Side-chain replacements in a nanobody modelled against an anuran ShKT domain-containing protein

The nanobody covers a surface of the target, a ShKT domain-containing protein from Anura (possibly a single domain of it), where an acidic helix lies beside an aromatic strand and a lysine-rich segment. All structures are computed, and each change in binding reflects how a structure predictor rates the variant's interface, with nothing measured.

Target: MRLYRSIGGRPVDIKQENIKKMKTVSFSALSTKNKKIQDIIVNTHNILRSSVDPPATNMLKMHWNKEAAKTAEKWAKLCLQNHSPKEIRVTSKFRCGENLYFSTFKTAWEDVINAFFSEREDFVYGKGGKRPGLEIGHYTQLMWYRTHQIGCYVHKCPQSLYRYSYVCHYCPAGNTGNLKVPYKAGLRCADCRGSCDKGLCSKYSAACESVDKHKCMCKANSCPYQDKFKNCEEFNVDGACAKDKALKYDCPATCLCTNKQIK

Starting nanobody: QVQLQESGGGLVQPGGSLRLSCTASESSYRILYWGWYRQISGKERELVARIRTVGDDTDYSDSVKGRFTITRDNTKNTVYLQMNSLKRGDTAVYYCNADAWRGGFVLDIWGQGTQVTVSS

Residues are numbered sequentially along each chain, without an antibody numbering scheme. At the start, the binder's CDR3 pairs backbone to backbone with target Phe102 and forms salt bridges to target Lys20, while CDR1 and CDR2 meet the helix. Each design is made from, and compared with, the best one so far, called the parent.

G55D/L107W is a better predicted binder and becomes the parent. Position 55 in CDR2 has no lasting target contact as either residue, and Trp107 in CDR3 lies against target Tyr162 as the leucine did. The binder settles differently, adding hydrogen bonds from its Tyr33 to target Asp111 and from its Val106 backbone to target Thr104. These may account for the gain, though neither replacement can be credited alone.

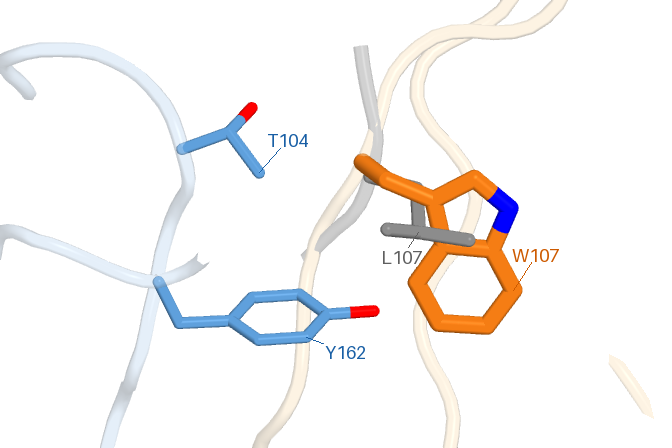
L107W near target Thr104 and Tyr162, with the old side chain gray, the new one orange and target residues blue. The close-ups each come from a single predicted structure, whose polar contacts are dashed; some don't hold up in repeat predictions, and the text doesn't count them.

With R30T/R50Y, computed binding goes down sharply, and the binder cannot be placed reliably. In the parent, CDR1 Arg30 forms a salt bridge with target Asp122 and a hydrogen bond to the Ser118 backbone, whereas CDR2 Arg50 only grazes target Ile19. Threonine lacks arginine's reach and charge, making position 30 the likelier cause.

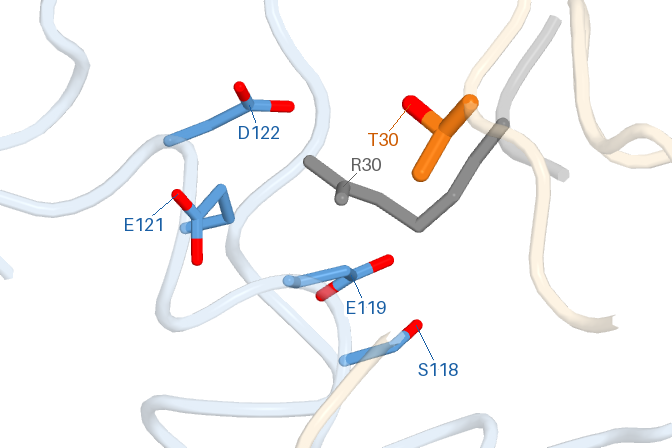
R30T overlaid on the parent's pose, near target Ser118, Glu121 and Asp122.

L32Y/D59Q brings a large predicted loss and no dependable complex. The parent's CDR1 Leu32 rests on target Ala115, and its CDR2 Asp59 on target Ile19. A tyrosine ring may be too bulky so close to the helix, although the lost charge at 59 could also matter.

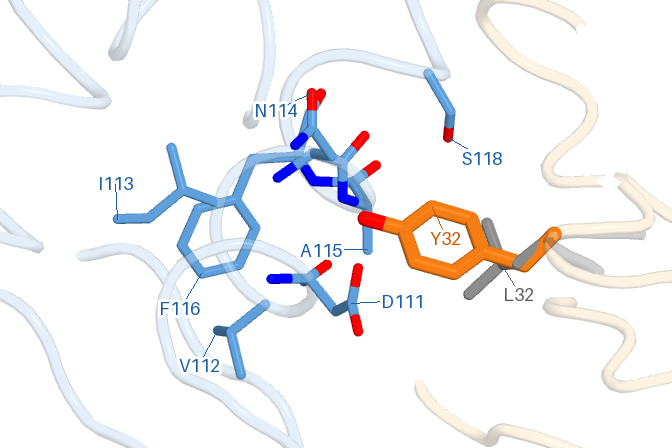
L32Y overlaid on the parent's pose, near target Asp111, Ala115 and Phe116.

F105E/D108Y, both in CDR3, is predicted to be very harmful, leaving the binding mode unresolved. Binder Phe105 had nestled among target Gln81, Phe102 and Tyr162, a largely aromatic site that probably suits a carboxylate poorly. Binder Asp108 makes only glancing contacts in this parent, so its part is harder to judge.

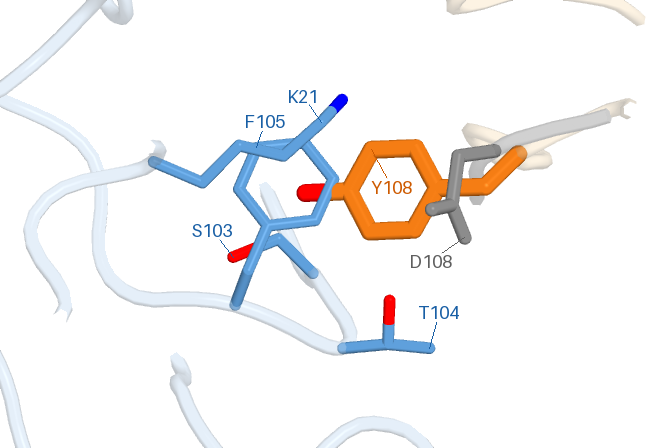
D108Y overlaid on the parent's pose, near target Lys21, Thr104 and Phe105.

Predicted affinity decreases steeply for T58W/F105W, again without a trustworthy pose. CDR2 Thr58 has no persistent target contact to lose. Tryptophan keeps binder position 105 aromatic, but its larger ring may not fit between target Gln81, Phe102 and Tyr162.

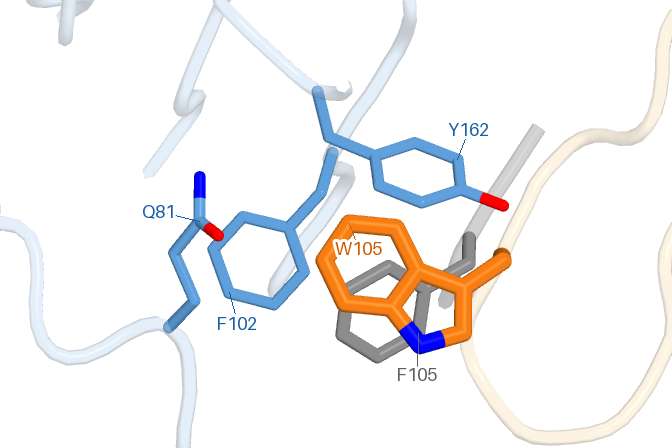
F105W overlaid on the parent's pose, near target Gln81, Phe102 and Tyr162.

L32I/W101F yields a predicted gain and is carried forward. Binder Ile32 stays on target Ala115. In CDR3, Phe101 keeps the tryptophan's contacts with target Ala115, Phe116 and His138 and also meets target Tyr101, suggesting that the smaller ring seats well between helix and strand. As the binder repositions, its Glu26 and Ser27 engage target Arg131 and its Arg50 bonds to the target Lys20 backbone, while its Arg30 loses the hydrogen bond to target Ser118.

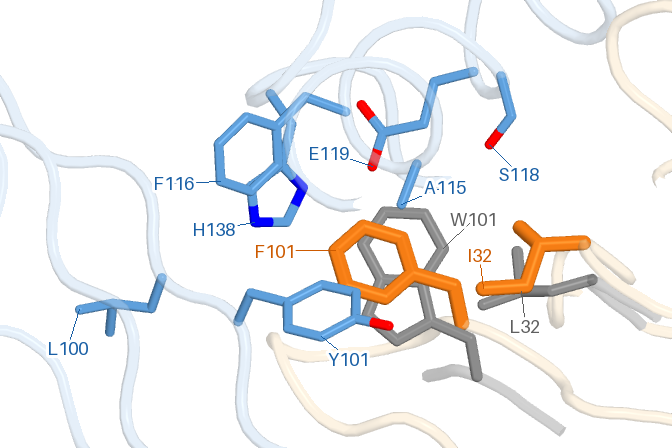
W101F and L32I near target Tyr101, Ala115, Phe116 and His138.

For Y29S/V54L/A100Y, predicted affinity increases, and this design takes over as parent. CDR1 Ser29 touches target Glu121, where the tyrosine had no regular partner. CDR2 Leu54, longer than valine, spans target Glu110, Asp111 and Asn114 instead of Asn114 and Phe117. Position 100 in CDR3 still has no stable contact. Binder Arg30 gains a hydrogen bond to the target Glu135 backbone and binder Ile32 reaches target Tyr101, while the links to target Arg131 disappear. The benefit cannot be apportioned among the replacements.

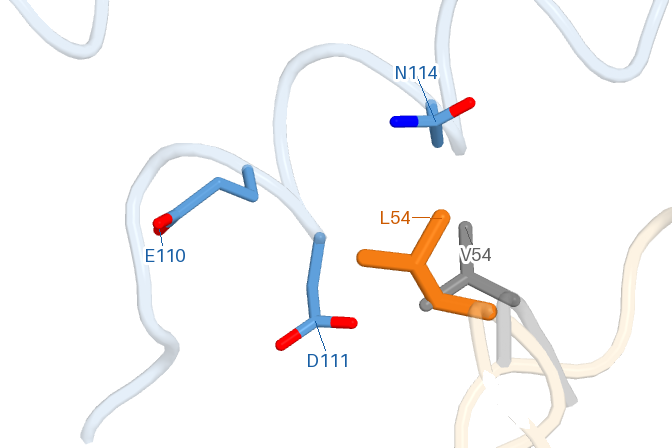
V54L near target Glu110, Asp111 and Asn114, with the previous binder overlaid on the new pose.

I32F/F101I is a much poorer predicted binder, with no credible docking. The exchange puts a ring where binder Ile32 fitted against target Tyr101 and Asp111, and removes the ring that met target Tyr101, Ala115, Phe116 and His138. Overall composition is unchanged, so the placement of each shape appears to matter more than hydrophobicity alone.

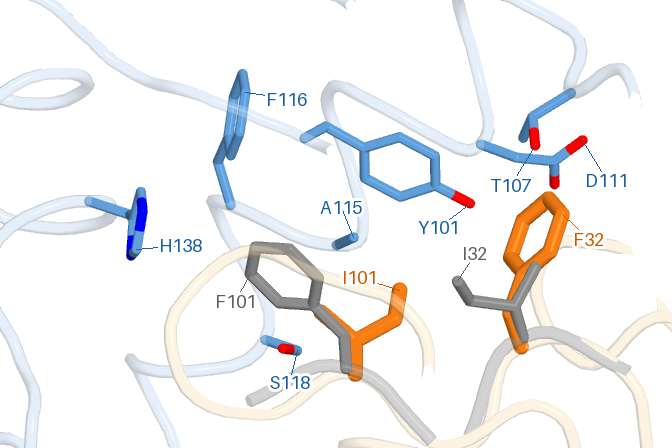
F101I and I32F overlaid on the parent's pose, near target Tyr101, Asp111, Phe116 and His138.

R52L/L54F/F101Y causes a large predicted loss, and no well-defined complex emerges. Leucine cannot maintain the salt bridge from CDR2 Arg52 to target Asp111, Phe54 adds bulk against the helix, and the binder's ring at 101 acquires a hydroxyl in a mostly nonpolar site. Any of these could contribute.

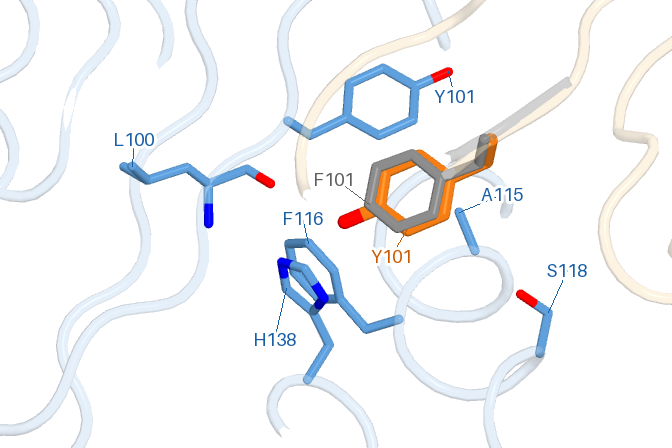
F101Y overlaid on the parent's pose, near target Tyr101, Ala115, Phe116 and His138.

Computed binding goes far down with D99Q/D108R. Both of these CDR3 aspartates form salt bridges with target Lys20 in the parent. Gln99 retains only the contact with target Phe105, and Arg108 merely brushes target Gln16 and Phe105. The binder moves, and its framework Tyr37 loses a hydrogen bond to the Lys20 backbone. The lysine seems to need negative charge opposite it.

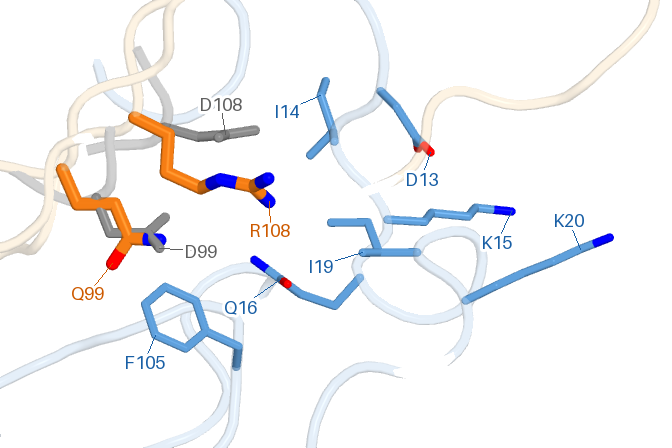
D108R and D99Q near target Gln16, Lys20 and Phe105.

D99T/W107Y is also predicted to be strongly harmful. Binder Thr99 hydrogen-bonds to target Lys20 but supplies no charge, and binder Tyr107 skims target Tyr162 just as lightly as the tryptophan now does. In the altered pose, binder Tyr37 again lets go of Lys20, and new bonds to target Asp111 and Asp122 do not compensate. A neutral hydrogen bond appears a weak substitute for the salt bridge.

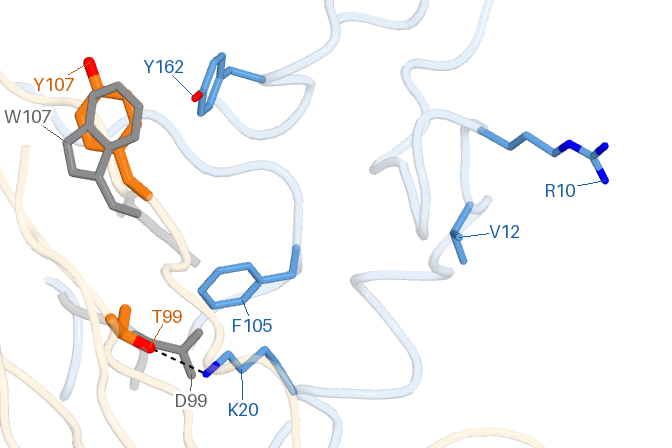
D99T and W107Y near target Lys20, Phe105 and Tyr162.

D99H/F101Y is a poorer predicted binder. The new binder Tyr101 keeps the phenylalanine's contacts and adds hydrogen bonds to target His138 and the Leu100 backbone, so the site can accommodate a hydroxyl. Binder His99 touches target Phe105 but forms no salt bridge, and the binder shifts so that its Tyr37 and Arg50 release target Lys20. Position 99 is therefore the more plausible source of the loss.

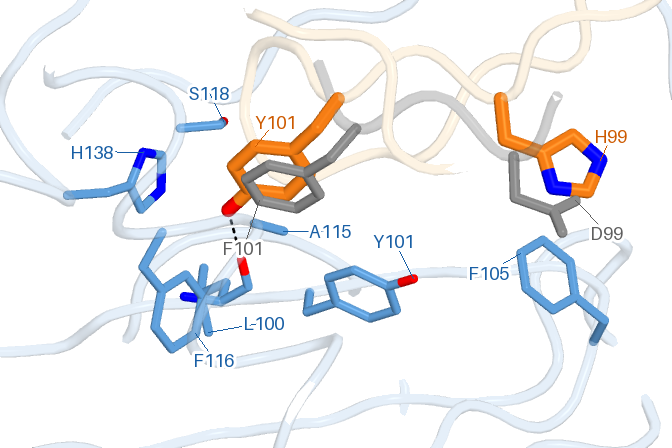
F101Y and D99H near target Leu100, Tyr101, Phe105 and His138.

D57F/G103D/V106I produces a substantial predicted loss. CDR2 Phe57 gives up the aspartate's salt bridge to target Lys23 and finds no other partner. CDR3 Asp103 preserves the glycine's backbone bond to target Glu135 but brings a like charge beside it. Binder Ile106 retains the valine's contacts along the strand. The electrostatic changes are thus the likelier explanation, along with a displacement that draws binder Leu54 off target Glu110 and Asp111.

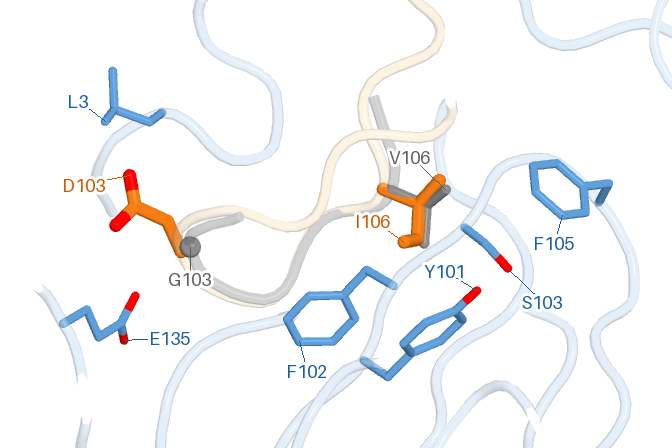
V106I and G103D near target Tyr101, Phe102, Phe105 and Glu135.

With R30T/Y33M/V106L, predicted affinity decreases greatly and the binder's position becomes uncertain. Binder Arg30 again gives way to a residue unable to bridge to target Asp122. Methionine replaces the CDR1 ring that lay against target Met22 and Phe105, and leucine alters the branching of binder Val106 at the strand. Their effects cannot be separated.

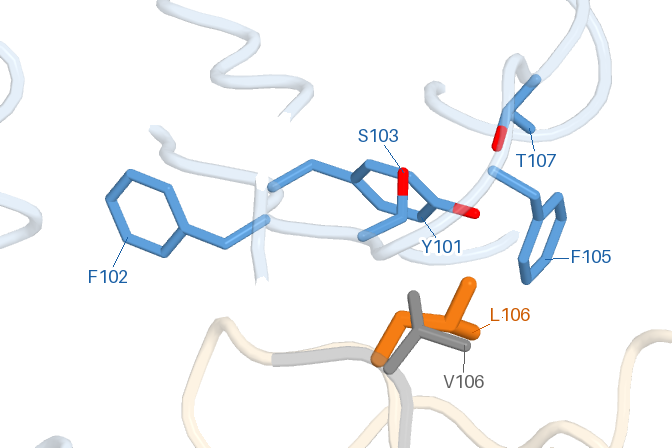
V106L overlaid on the parent's pose, near target Tyr101, Phe102, Ser103 and Phe105.

Computed binding goes down for D99F/F105H. Binder Phe99 contacts target Phe105 but cannot pair with target Lys20, which binder Tyr37 and Arg50 also release as the pose changes. Binder His105 keeps target Phe102 and Tyr162 but loses Gln81. The contacts do not explain why rings at 99 accompany milder losses than glutamine or threonine, and the companion replacements differ.

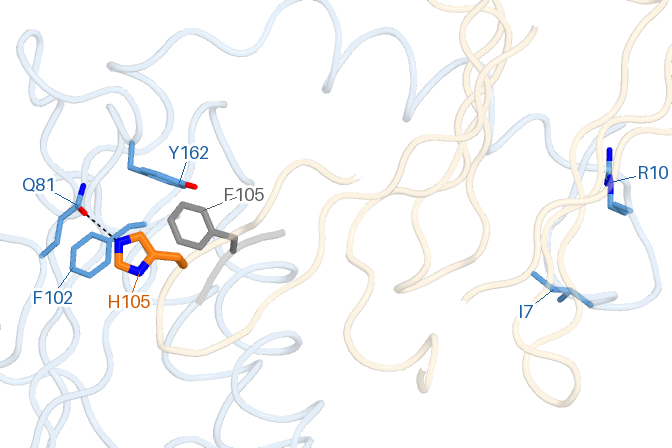
F105H near target Gln81, Phe102 and Tyr162.

D59N/V106F is a far poorer predicted binder and adopts no reliable pose. Asparagine removes a binder charge next to target Lys23. Phenylalanine probably crowds the place where binder Val106 fits against target Tyr101, Ser103 and Phe105, which could disrupt its backbone pairing with target Phe102.

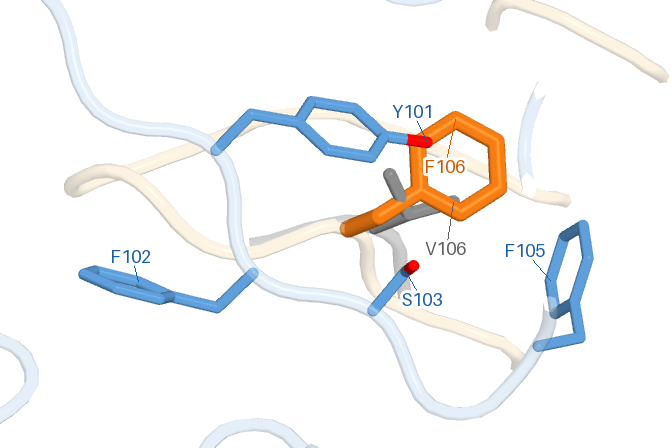
V106F overlaid on the parent's pose, near target Tyr101, Phe102, Ser103 and Phe105.

The best design overall carries Y29S/L32I/V54L/G55D/A100Y/W101F/L107W. It is a much better predicted binder than the start, and its interface is modelled with confidence.

Final nanobody: QVQLQESGGGLVQPGGSLRLSCTASESSSRIIYWGWYRQISGKERELVARIRTLDDDTDYSDSVKGRFTITRDNTKNTVYLQMNSLKRGDTAVYYCNADYFRGGFVWDIWGQGTQVTVSS

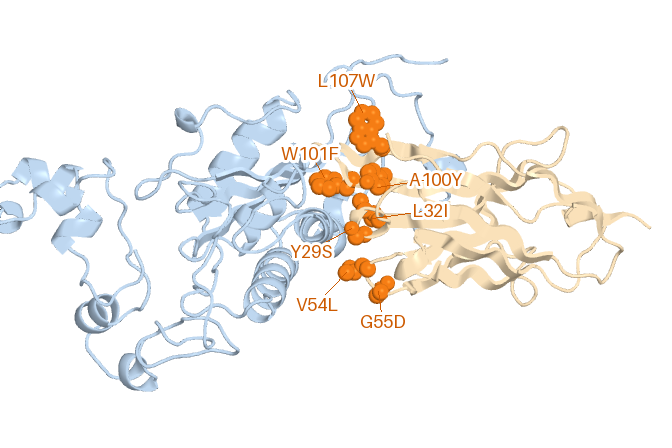
The final complex, with the target pale blue, the binder pale orange and side chains that differ from the start as orange spheres.

The predictions favor a close-fitting nonpolar center flanked by complementary charges, though every design changes several positions, so individual preferences are inferences. In the binder's CDR3, they favor phenylalanine at 101 between helix and strand, phenylalanine at 105 against target Phe102 and Tyr162, and a compact valine at 106, with the Gly104 and Val106 backbones paired to target Phe102. Binder Ile32, Tyr33 and Leu54 complete the packing.

The target's lysines call for acids: binder Asp99, the most consistently supported, and Asp108 for Lys20, and Asp57 and Asp59 near Lys23. Its acidic helix calls for binder Arg30 opposite Asp122 and Arg52 opposite Asp111. The predictions disfavor removing these charges, placing an acid at binder 103 or 105, losing the ring at 101, and introducing bulky aromatics at 32 or 106 or a larger ring at 105.